# Replacements in an antibody Fv against a Lokiarchaeota UPF0033 protein

The target is the UPF0033 domain-containing protein from Candidatus Lokiarchaeota.

Target sequence: MSIENLLHYKNMVIRKIDIKGQLCPLTFVYTKLALEELNKDDLLEVELDFLPAIKNIPENCKRQGLAELVEVRELNKNRDIYELVLKKL

Starting Fv, with VH and VL each numbered sequentially: VH: EVKLVESGGGLVQPGGSLKLSCATSGFDVNDANLYWVRQNSEKRLEWVAFIIPKGSASFYADIVKGRFTISRDNAKNTLYLQMSRLKSEDTAMYYCTRLLTNYDGEEAEHALTVDWGQGTLVTVSA VL: DIQMTQTTSSLSASLGDRVTISCRASQDIWDMLNWYQQKPDGTVKLLIFYADNLESGVPSRFSGSGSGTDYSLTISNLEQEDIATYFCQQAYDFLLTFGGGTKLEIL

Predicted starting complex, target first:
């Protein structure tokens, strides 16, 4: 990572939401609401436990031009808990 | 027993206003995702509006945006739909619905429940 | 908006028959498809959620299948109480949309 990229990363806003227990379409609804409060290049971290949403949320974000998927984190495999990192477009 | 009871429908002229109510019981309204869905005379179903449990965000179908306002009064266990500048195409049976998601952590399973009221008829006619 | 199409608007069958009701989405909805039953008195209830999950309290003669853009509701061993109109609904996009309905009549 270049020094310029590191400095840019340090200035971005990171927001977190927890949508464990939610199902579609609510998983995407809450993600979209959170993204709409962010500026371009800000990050949203989404904690979830509904496995289809790992695919559904990034695909909806891509189709609607809301965000791009940066990373999928496995927080607790035994409890199906994951975190999506989305970059606001 | 979950109950959703709509009221406030009736006959109204184009350009008029009407406020619908949905009395809820049998569940904790403070945790409820609530919707209005309508069915026209051709039996087509349309989602109208959605409000999250805390009422901090509301969403509308494009065809009603700016004319309808969804709201809730959790102390009264009641969902509302304020309709303004009504058009003939707003003629429909209006249903109150609840969407409930459940997670059973021991079985790692999610379930969906959607409850519907009986509907209240809105007729917009000159 | 995602358009949902039920090409069969009316269907007749006999008691004990097996019928299949089709629903097509204008794009991939990743199995986020629900089926509702509306009785003649106007009562609506959820039968199937997310393509193939049977709602609690719904008889096992109802089943859902499909993926991508093409989905089906199958009713086996038709009973008199199954006289209703059946609607599909996508839950992939938060702008929820419904199929036009398939009315089932029993001869």
């Amino acid at each position: 990572m270049s020094i310029e990229n590191l400095l840019h990363y340090k200035n971005m806003v990171i927001r977190k939401i927890d949508i464990k227990g939610q199902l579609c379409p609510l998983t995407f609804v809450y993600t979209k609401l959170a993204l709409e409060e962010l500026n371009k290049d800000d990050l949203l971290e989404v904690e979830l436990d509904f496995l289809p949403a790992i695919k559904n949320i990034p695909e909806n974000c891509k189709r609607q031009g809301l965000a791009e998927l940066v990373e999928v984190r496995e927080l607790n495999k035994n409890r199906d808990i994951y975190e999506l990192v989305l970059k606001k477009l | 027993e979950v109950k959703l009871v709509e009221s406030g429908g009736g006959l109204v002229q184009p350009g008029g206003s009407l406020k619908l109510s949905c009395a809820t019981s049998g569940f904790d309204v403070n945790d409820a995702n609530l919707y209005w869905v309508r069915q026209n005379s051709e039996k087509r179903l349309e989602w109208v509006a959605f409000i999250i449990p805390k009422g901090s965000a509301s969403f509308y179908a494009d065809i009603v945006k700016g004319r309808f306002t969804i709201s809730r009064d959790n102390a009264k266990n009641t969902l509302y739909l304020q309709m303004s500048r009504l058009k003939s195409e707003d003629t429909a049976m209006y249903y109150c619905t609840r969407l409930l998601t459940n997670y059973d952590g021991e079985e790692a399973e999610h379930a969906l429940t959607v409850d519907w009221g009986q509907g209240t008829l809105v007729t917009v006619s000159a | 908006d995602i358009q949902m199409t039920q090409t069969t608007s009316s269907l007749s069958a006999s008691l004990g028959d097996r019928v299949t009701i089709s629903c097509r989405a204008s794009q991939d909805i990743w199995d986020m498809l629900n089926w509702y039953q509306q009785k003649p008195d106007g009562t609506v209830k959820l039968l199937i959620f997310y393509a193939d999950n049977l709602e609690s309290g719904v008889p096992s003669r109802f089943s859902g299948s499909g993926s991508g853009t093409d989905y089906s509701l199958t009713i086996s061993n038709l009973e008199q109480e199954d006289i209703a109109t059946y609607f599909c609904q996508q839950a992939y996009d938060f702008l929820l949309t419904f199929g036009g309905g398939t009315k089932l009549e029993i001869l």

Every statement about binding here comes from a prediction, and the structures too are computed rather than measured.

## VH N33V/T101Q and VL D93N

VH Asn33 touches target Leu26 and hydrogen-bonds to Tyr30, while VH Thr101 touches target Leu23 and bonds to the Gly21 backbone. VL Asp93 grazes target Pro25, Asn60 and Arg63.

The modelled interface improves, and this mutant becomes the template. Both hydrogen bonds disappear and VH Phe50 leaves target Leu26, but VH Val33 keeps that leucine and VH Gln101 reaches both it and Leu23. Better coverage of these leucines may outweigh the lost bonds, though no single replacement can take the credit.

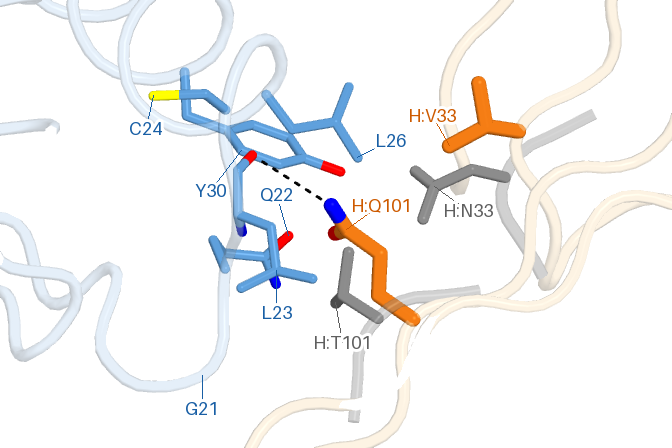
VH T101Q/N33V near target Leu23, Leu26 and Tyr30, with old side chains gray, new ones orange and target residues blue. The close-ups each come from a single predicted structure, whose polar contacts are dashed; the text goes by what most predictions agree on, which may be fewer bonds.

## VH H110P and VL F94L

In the template, VH His110 lies against target Leu23 and Phe50, and VL Phe94 against target Pro25, Phe28 and Val29.

Computed binding goes down sharply. VL Leu94 keeps the same partners, whereas VH Pro110 retains only target Leu23. Proline probably gives up useful aromatic contact and constrains CDR-H3, and the smaller leucine may add to the cost.

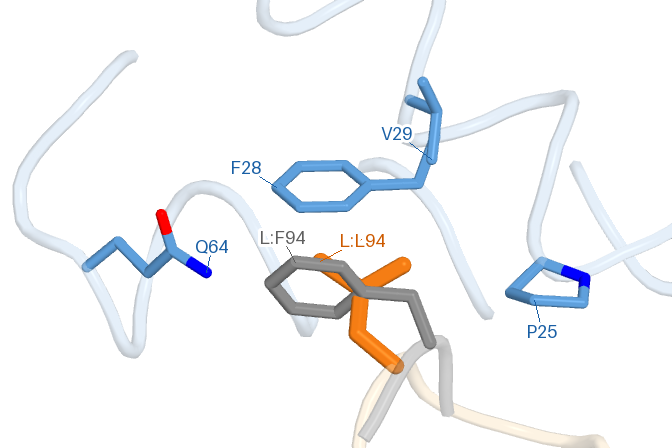
VL F94L beside target Pro25, Phe28 and Val29.

## VH Q101N/H110Q

VH Gln101 spans target Leu23 and Leu26, and VH His110 meets target Leu23 and Phe50.

This mutant is less likely to bind, by the model. VH Gln110 preserves both contacts, but VH Asn101 loses target Leu26. Its amide is one methylene shorter, so lost reach is a plausible cause.

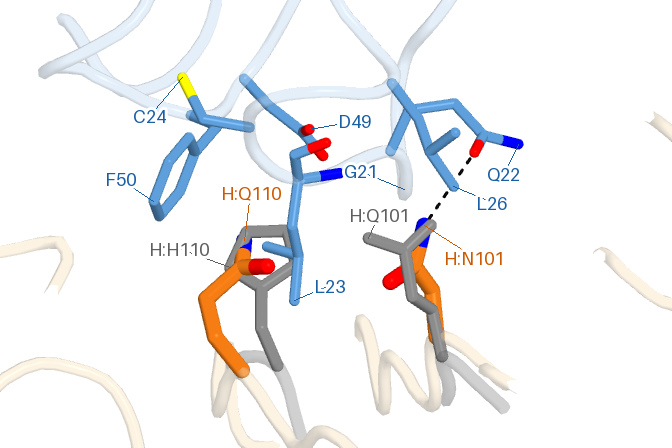
VH Q101N/H110Q with target Leu23, Leu26 and Phe50.

## VH Q101V/H110P

The same two VH residues, which together cover target Leu23, Leu26 and Phe50, now become valine and proline.

The modelled interaction gets much weaker. VH Val101 reaches only target Leu23, and VH Pro110 makes no lasting contact. Nonpolar character is apparently not enough when the side chains cover less of the patch.

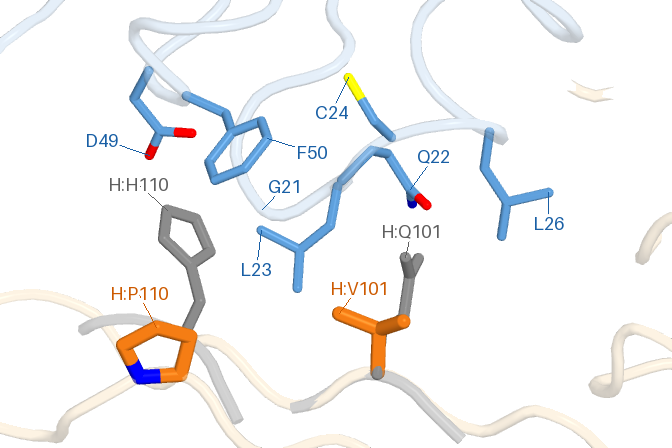
VH Q101V/H110P with target Leu23, Leu26 and Phe50.

## VH L34M/Q101V and VL M32K

VH Leu34 has no stable target contact, VH Gln101 touches target Leu23 and Leu26, and VL Met32 rests on target Cys24 and Phe50.

The combination is computed to be strongly unfavorable. No reliable binding arrangement emerges, so the new contacts are unknown. Placing a charged lysine against a nonpolar surface could be costly, as could shortening VH 101.

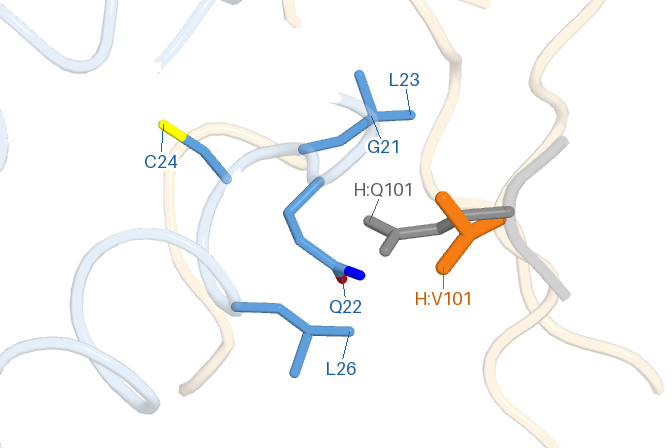
VH Q101V, overlaid on the template's pose, near target Leu23 and Leu26.

## VL Y50H/F94D

VL Tyr50 touches target Leu23 and hydrogen-bonds to the Cys24 backbone. VL Phe94 covers target Pro25, Phe28 and Val29.

Computed binding is essentially unchanged, and the template stays. VL His50 contacts target Leu23 and Phe50, while VL Asp94 forms a salt bridge with target Lys32 and a hydrogen bond to Gln64. VH Phe59 loses its contact with that lysine. The new polar interactions may roughly repay the lost hydrophobic packing.

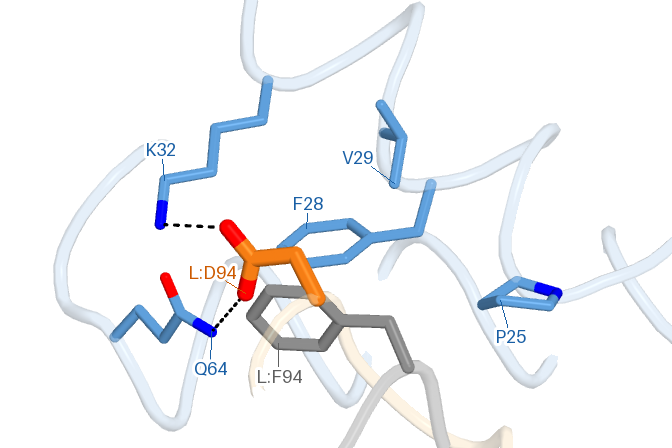
VL F94D with target Phe28, Val29, Lys32 and Gln64.

## VH H110P and VL Y92W

VH His110 sits on target Leu23 and Phe50. VL Tyr92, in CDR-L3, lies along target Asn56 and Glu59, hydrogen-bonding to both.

By the model, this mutant is about as likely to bind as the template, which is kept. VH Pro110 loses target Phe50. VL Trp92 preserves the tyrosine's interactions and adds target Lys55, and VL Phe94 gains target Lys32. Since the earlier H110P mutants fare badly, the larger indole may be offsetting a proline penalty.

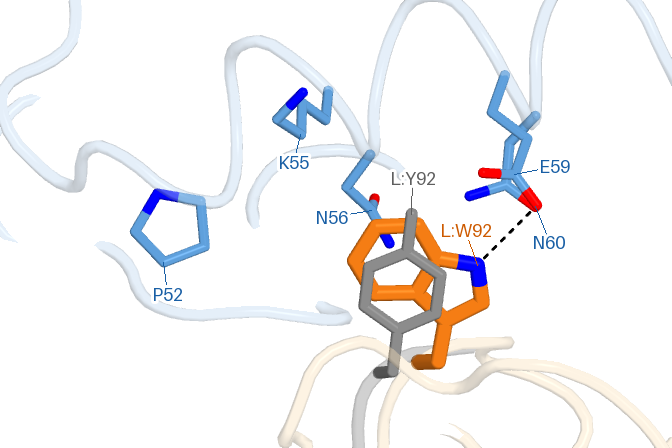
VL Y92W beside target Lys55, Asn56 and Glu59.

## VH F50D and VL N93Y

VH Phe50, in CDR-H2, leans on target Val29, while VL Asn93 only brushes target Pro25, Asn60 and Arg63.

The modelled interface deteriorates. VL Tyr93 settles against target Asn60 and Arg63, and VH Ile52 picks up target Val29, but VH Asp50 has no steady partner and VH Phe59 loses target Leu33. A carboxylate beside this hydrophobic helix face probably costs more than those gains return.

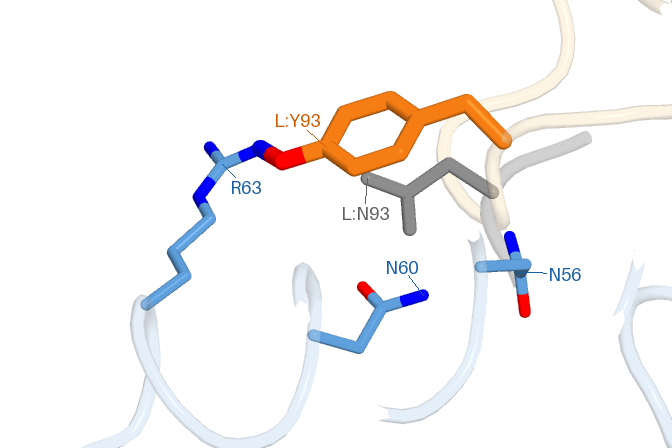
VL N93Y near target Asn56, Asn60 and Arg63.

## VH I52W and VL A91Y

VH Ile52 contacts target Tyr30, and VL Ala91 is just within reach of target Cys24 and Pro25.

The mutant is far less likely to bind, by the model. It has no dependable pose from which to read contacts. Both replacements add a large ring close to the target, so crowding is a reasonable guess.

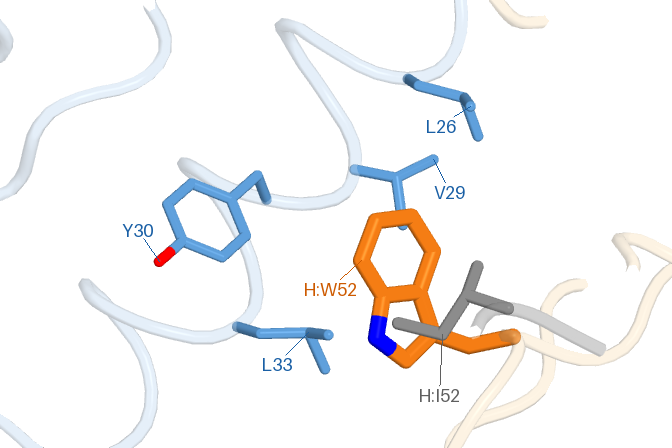
VH I52W with target Leu26, Val29, Tyr30 and Leu33.

## VH P53Q/F59R and VL Y92D

VH Pro53 skims target Tyr30, and VH Phe59 covers target Val29, Lys32 and Leu33. VL Tyr92 engages target Asn56 and Glu59.

Computed binding drops steeply, and the complex cannot be placed with confidence. Charge repulsion may contribute, since the arginine would sit near target Lys32 and the aspartate near target Glu59, each in place of an aromatic ring.

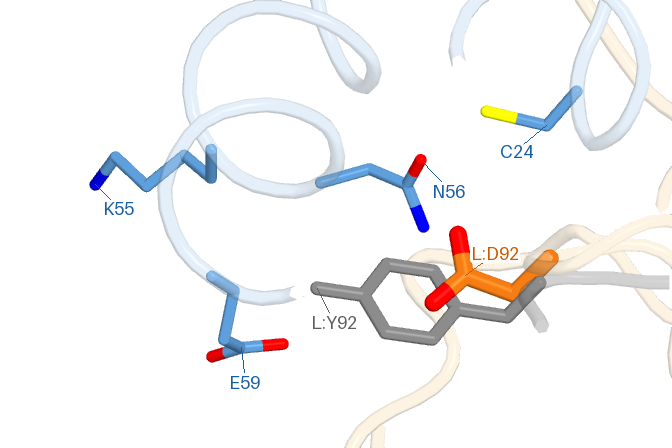
VL Y92D, overlaid on the template's pose, near target Lys55, Asn56 and Glu59.

## VH L99V and VL F94H

VH Leu99 lightly touches target Leu26, and VL Phe94 rests on target Pro25, Phe28 and Val29.

This pair is computed to be unfavorable. VH Val99 falls out of steady contact, and VL His94 keeps only target Pro25. Histidine seems to surrender hydrophobic coverage without gaining the salt bridge that aspartate finds here.

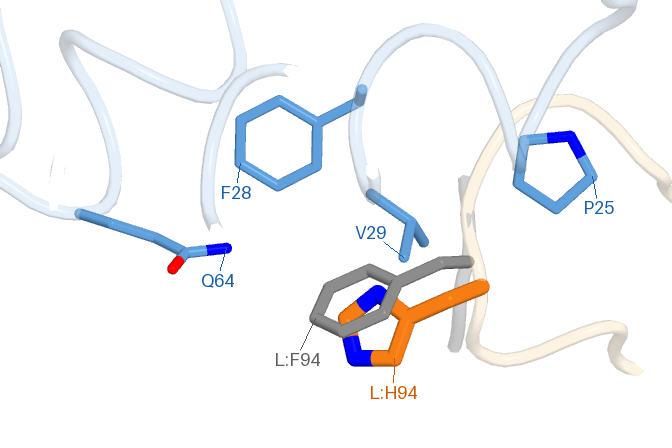
VL F94H beside target Pro25, Phe28 and Val29.

## VH P53L and VL Y92N

VH Pro53 has only a glancing contact with target Tyr30, whereas VL Tyr92 both packs and hydrogen-bonds at target Asn56 and Glu59.

The modelled interface deteriorates severely, leaving no trustworthy pose. This mutant and the one with VL Y92D both remove the ring, which suggests that it matters. Both also replace VH Pro53, however, so a change in CDR-H2 shape could equally be responsible.

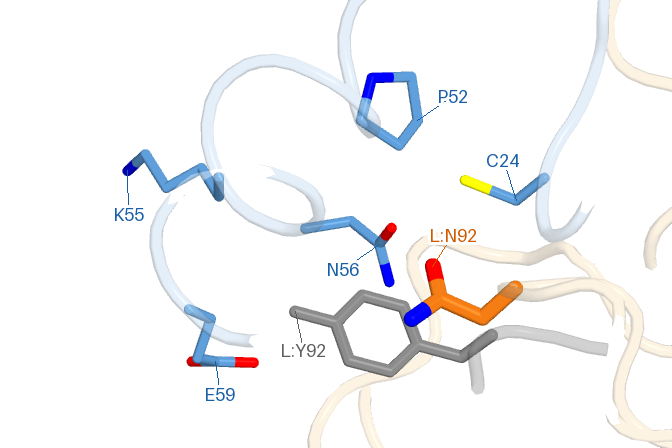
VL Y92N, overlaid on the template's pose, near target Lys55, Asn56 and Glu59.

## VH K54P and VL Y92W

VH Lys54, in CDR-H2, makes no consistent target contact. VL Tyr92 lies on target Asn56 and Glu59.

The modelled interaction gets stronger, and both replacements enter the template. VH Pro54 meets target Tyr30, VL Trp92 again adds target Lys55 while keeping the hydrogen bonds, and VL Gln27 now bonds to target Arg63. A benefit from the broader ring would fit its apparent compensation for VH H110P, although the new proline may help too.

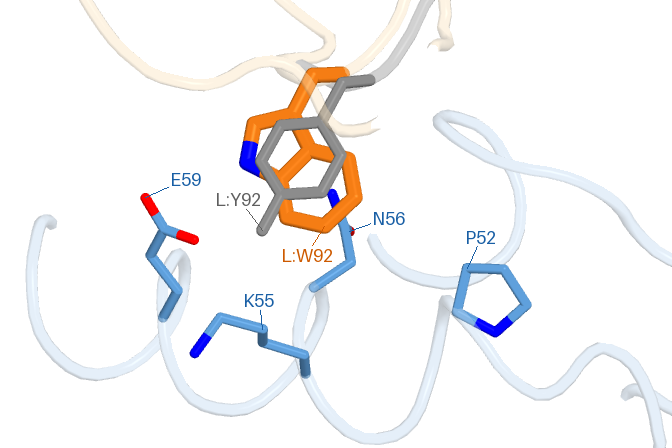
VL Y92W with target Pro52, Lys55, Asn56 and Glu59.

## VH F59T/Q101F and VL F94M

VH Phe59 covers target Val29, Lys32 and Leu33. VH Gln101 touches target Leu23 and Leu26 and now bonds to the Leu23 backbone. VL Phe94 contacts target Pro25, Phe28, Val29 and Lys32.

Computed binding goes down a long way, with no convincing pose. Phenylalanine cannot reproduce the glutamine's side-chain hydrogen bond, and two rings around target Val29 are removed at once, so several losses may be adding up.

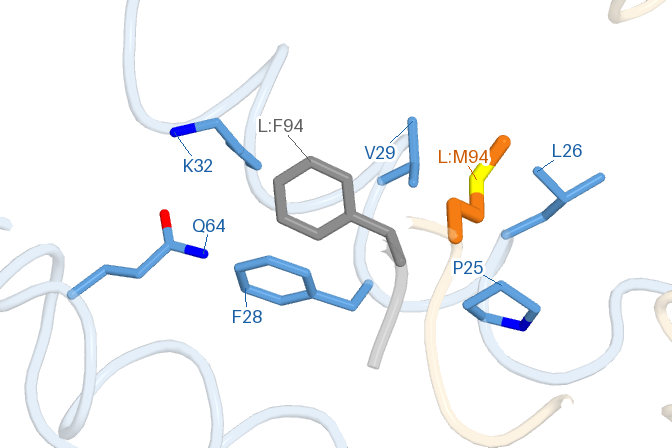
VL F94M, overlaid on the template's pose, near target Pro25, Phe28, Val29 and Lys32.

## VH Y103R and VL F94L

VH Tyr103 lies across target Gly21, Leu23, Asp49 and Phe50, with a main-chain hydrogen bond to Gly21. VL Phe94 covers target Pro25, Phe28, Val29 and Lys32.

The modelled interaction gets weaker. VH Arg103 touches only target Gly21, and VL Leu94 loses target Lys32. Gains elsewhere, including VH His110 on target Phe50, do not make up the difference. Arginine probably covers this surface less well than tyrosine, but both F94L mutants lose ground, so leucine may share the blame.

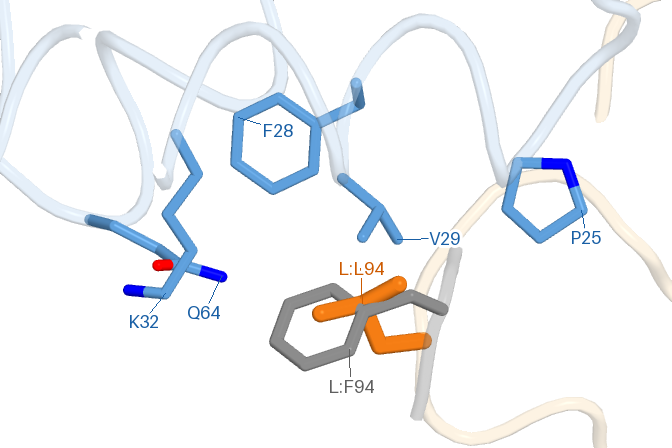
VL F94L with target Pro25, Phe28, Val29 and Lys32.

## VH I52V/L112E

VH Ile52 now touches target Tyr30 and Leu33, while VH Leu112, in CDR-H3, has no regular target partner.

The pair is computed to be favorable and is carried forward. VH Val52 sits on target Val29 and Tyr30, VH Glu112 grazes target Leu23, and VH Gln101 gains a hydrogen bond to the target Cys24 backbone. The loops may be settling into a better fit, but the contacts do not reveal which replacement is responsible.

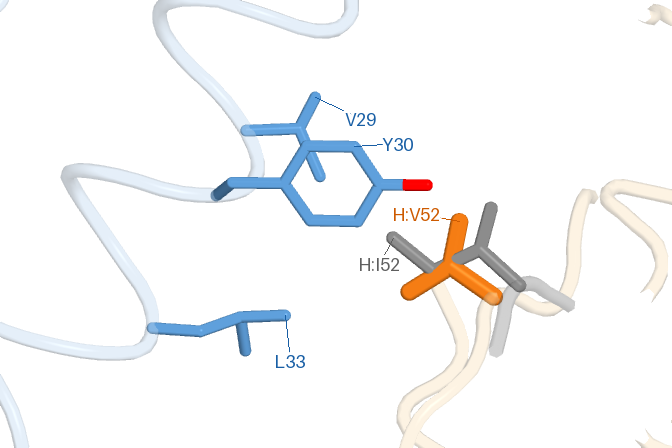
VH I52V beside target Val29, Tyr30 and Leu33.

## The final design and what the predictions favor

The best design carries VH N33V/I52V/K54P/T101Q/L112E and VL Y92W/D93N. By the model it is far more likely to bind than the starting Fv, although confidence in its interface is moderate.

Final sequence: VH: EVKLVESGGGLVQPGGSLKLSCATSGFDVNDAVLYWVRQNSEKRLEWVAFIVPPGSASFYADIVKGRFTISRDNAKNTLYLQMSRLKSEDTAMYYCTRLLQNYDGEEAEHAETVDWGQGTLVTVSA VL: DIQMTQTTSSLSASLGDRVTISCRASQDIWDMLNWYQQKPDGTVKLLIFYADNLESGVPSRFSGSGSGTDYSLTISNLEQEDIATYFCQQAWNFLLTFGGGTKLEIL

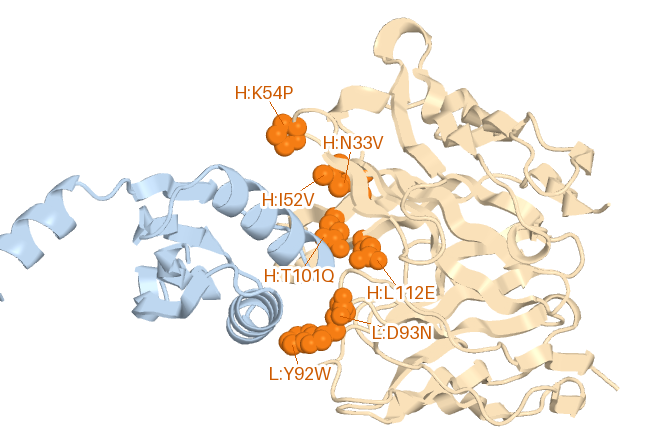
The final complex, with the target pale blue, the binder pale orange and side chains that differ from the start as orange spheres.

The predictions favor hydrophobic coverage of the target helix from Pro25 to Leu33. Compact side chains suit VH 33 and 52, and aromatic ones suit VH 50, VH 59 and VL 94. Aspartate at VL 94 is a tolerated alternative, at least alongside VL Y50H, and pairs with target Lys32.

Around target Gly21 to Cys24, Asp49 and Phe50, they favor packing combined with hydrogen bonds: glutamine at VH 101 to reach the target backbone, histidine at VH 110, and nonpolar methionine at VL 32. Against target Lys55 and Asn56, the preferred partner is a large aromatic at VL 92, especially tryptophan.

The predictions argue against shortening VH 101, proline at VH 110, bulky rings at VH 52 and VL 91 together, and charges in place of the aromatics at VH 50, 59 and 103 or VL 92. Every mutant combines replacements, so each of these preferences is an inference from combinations.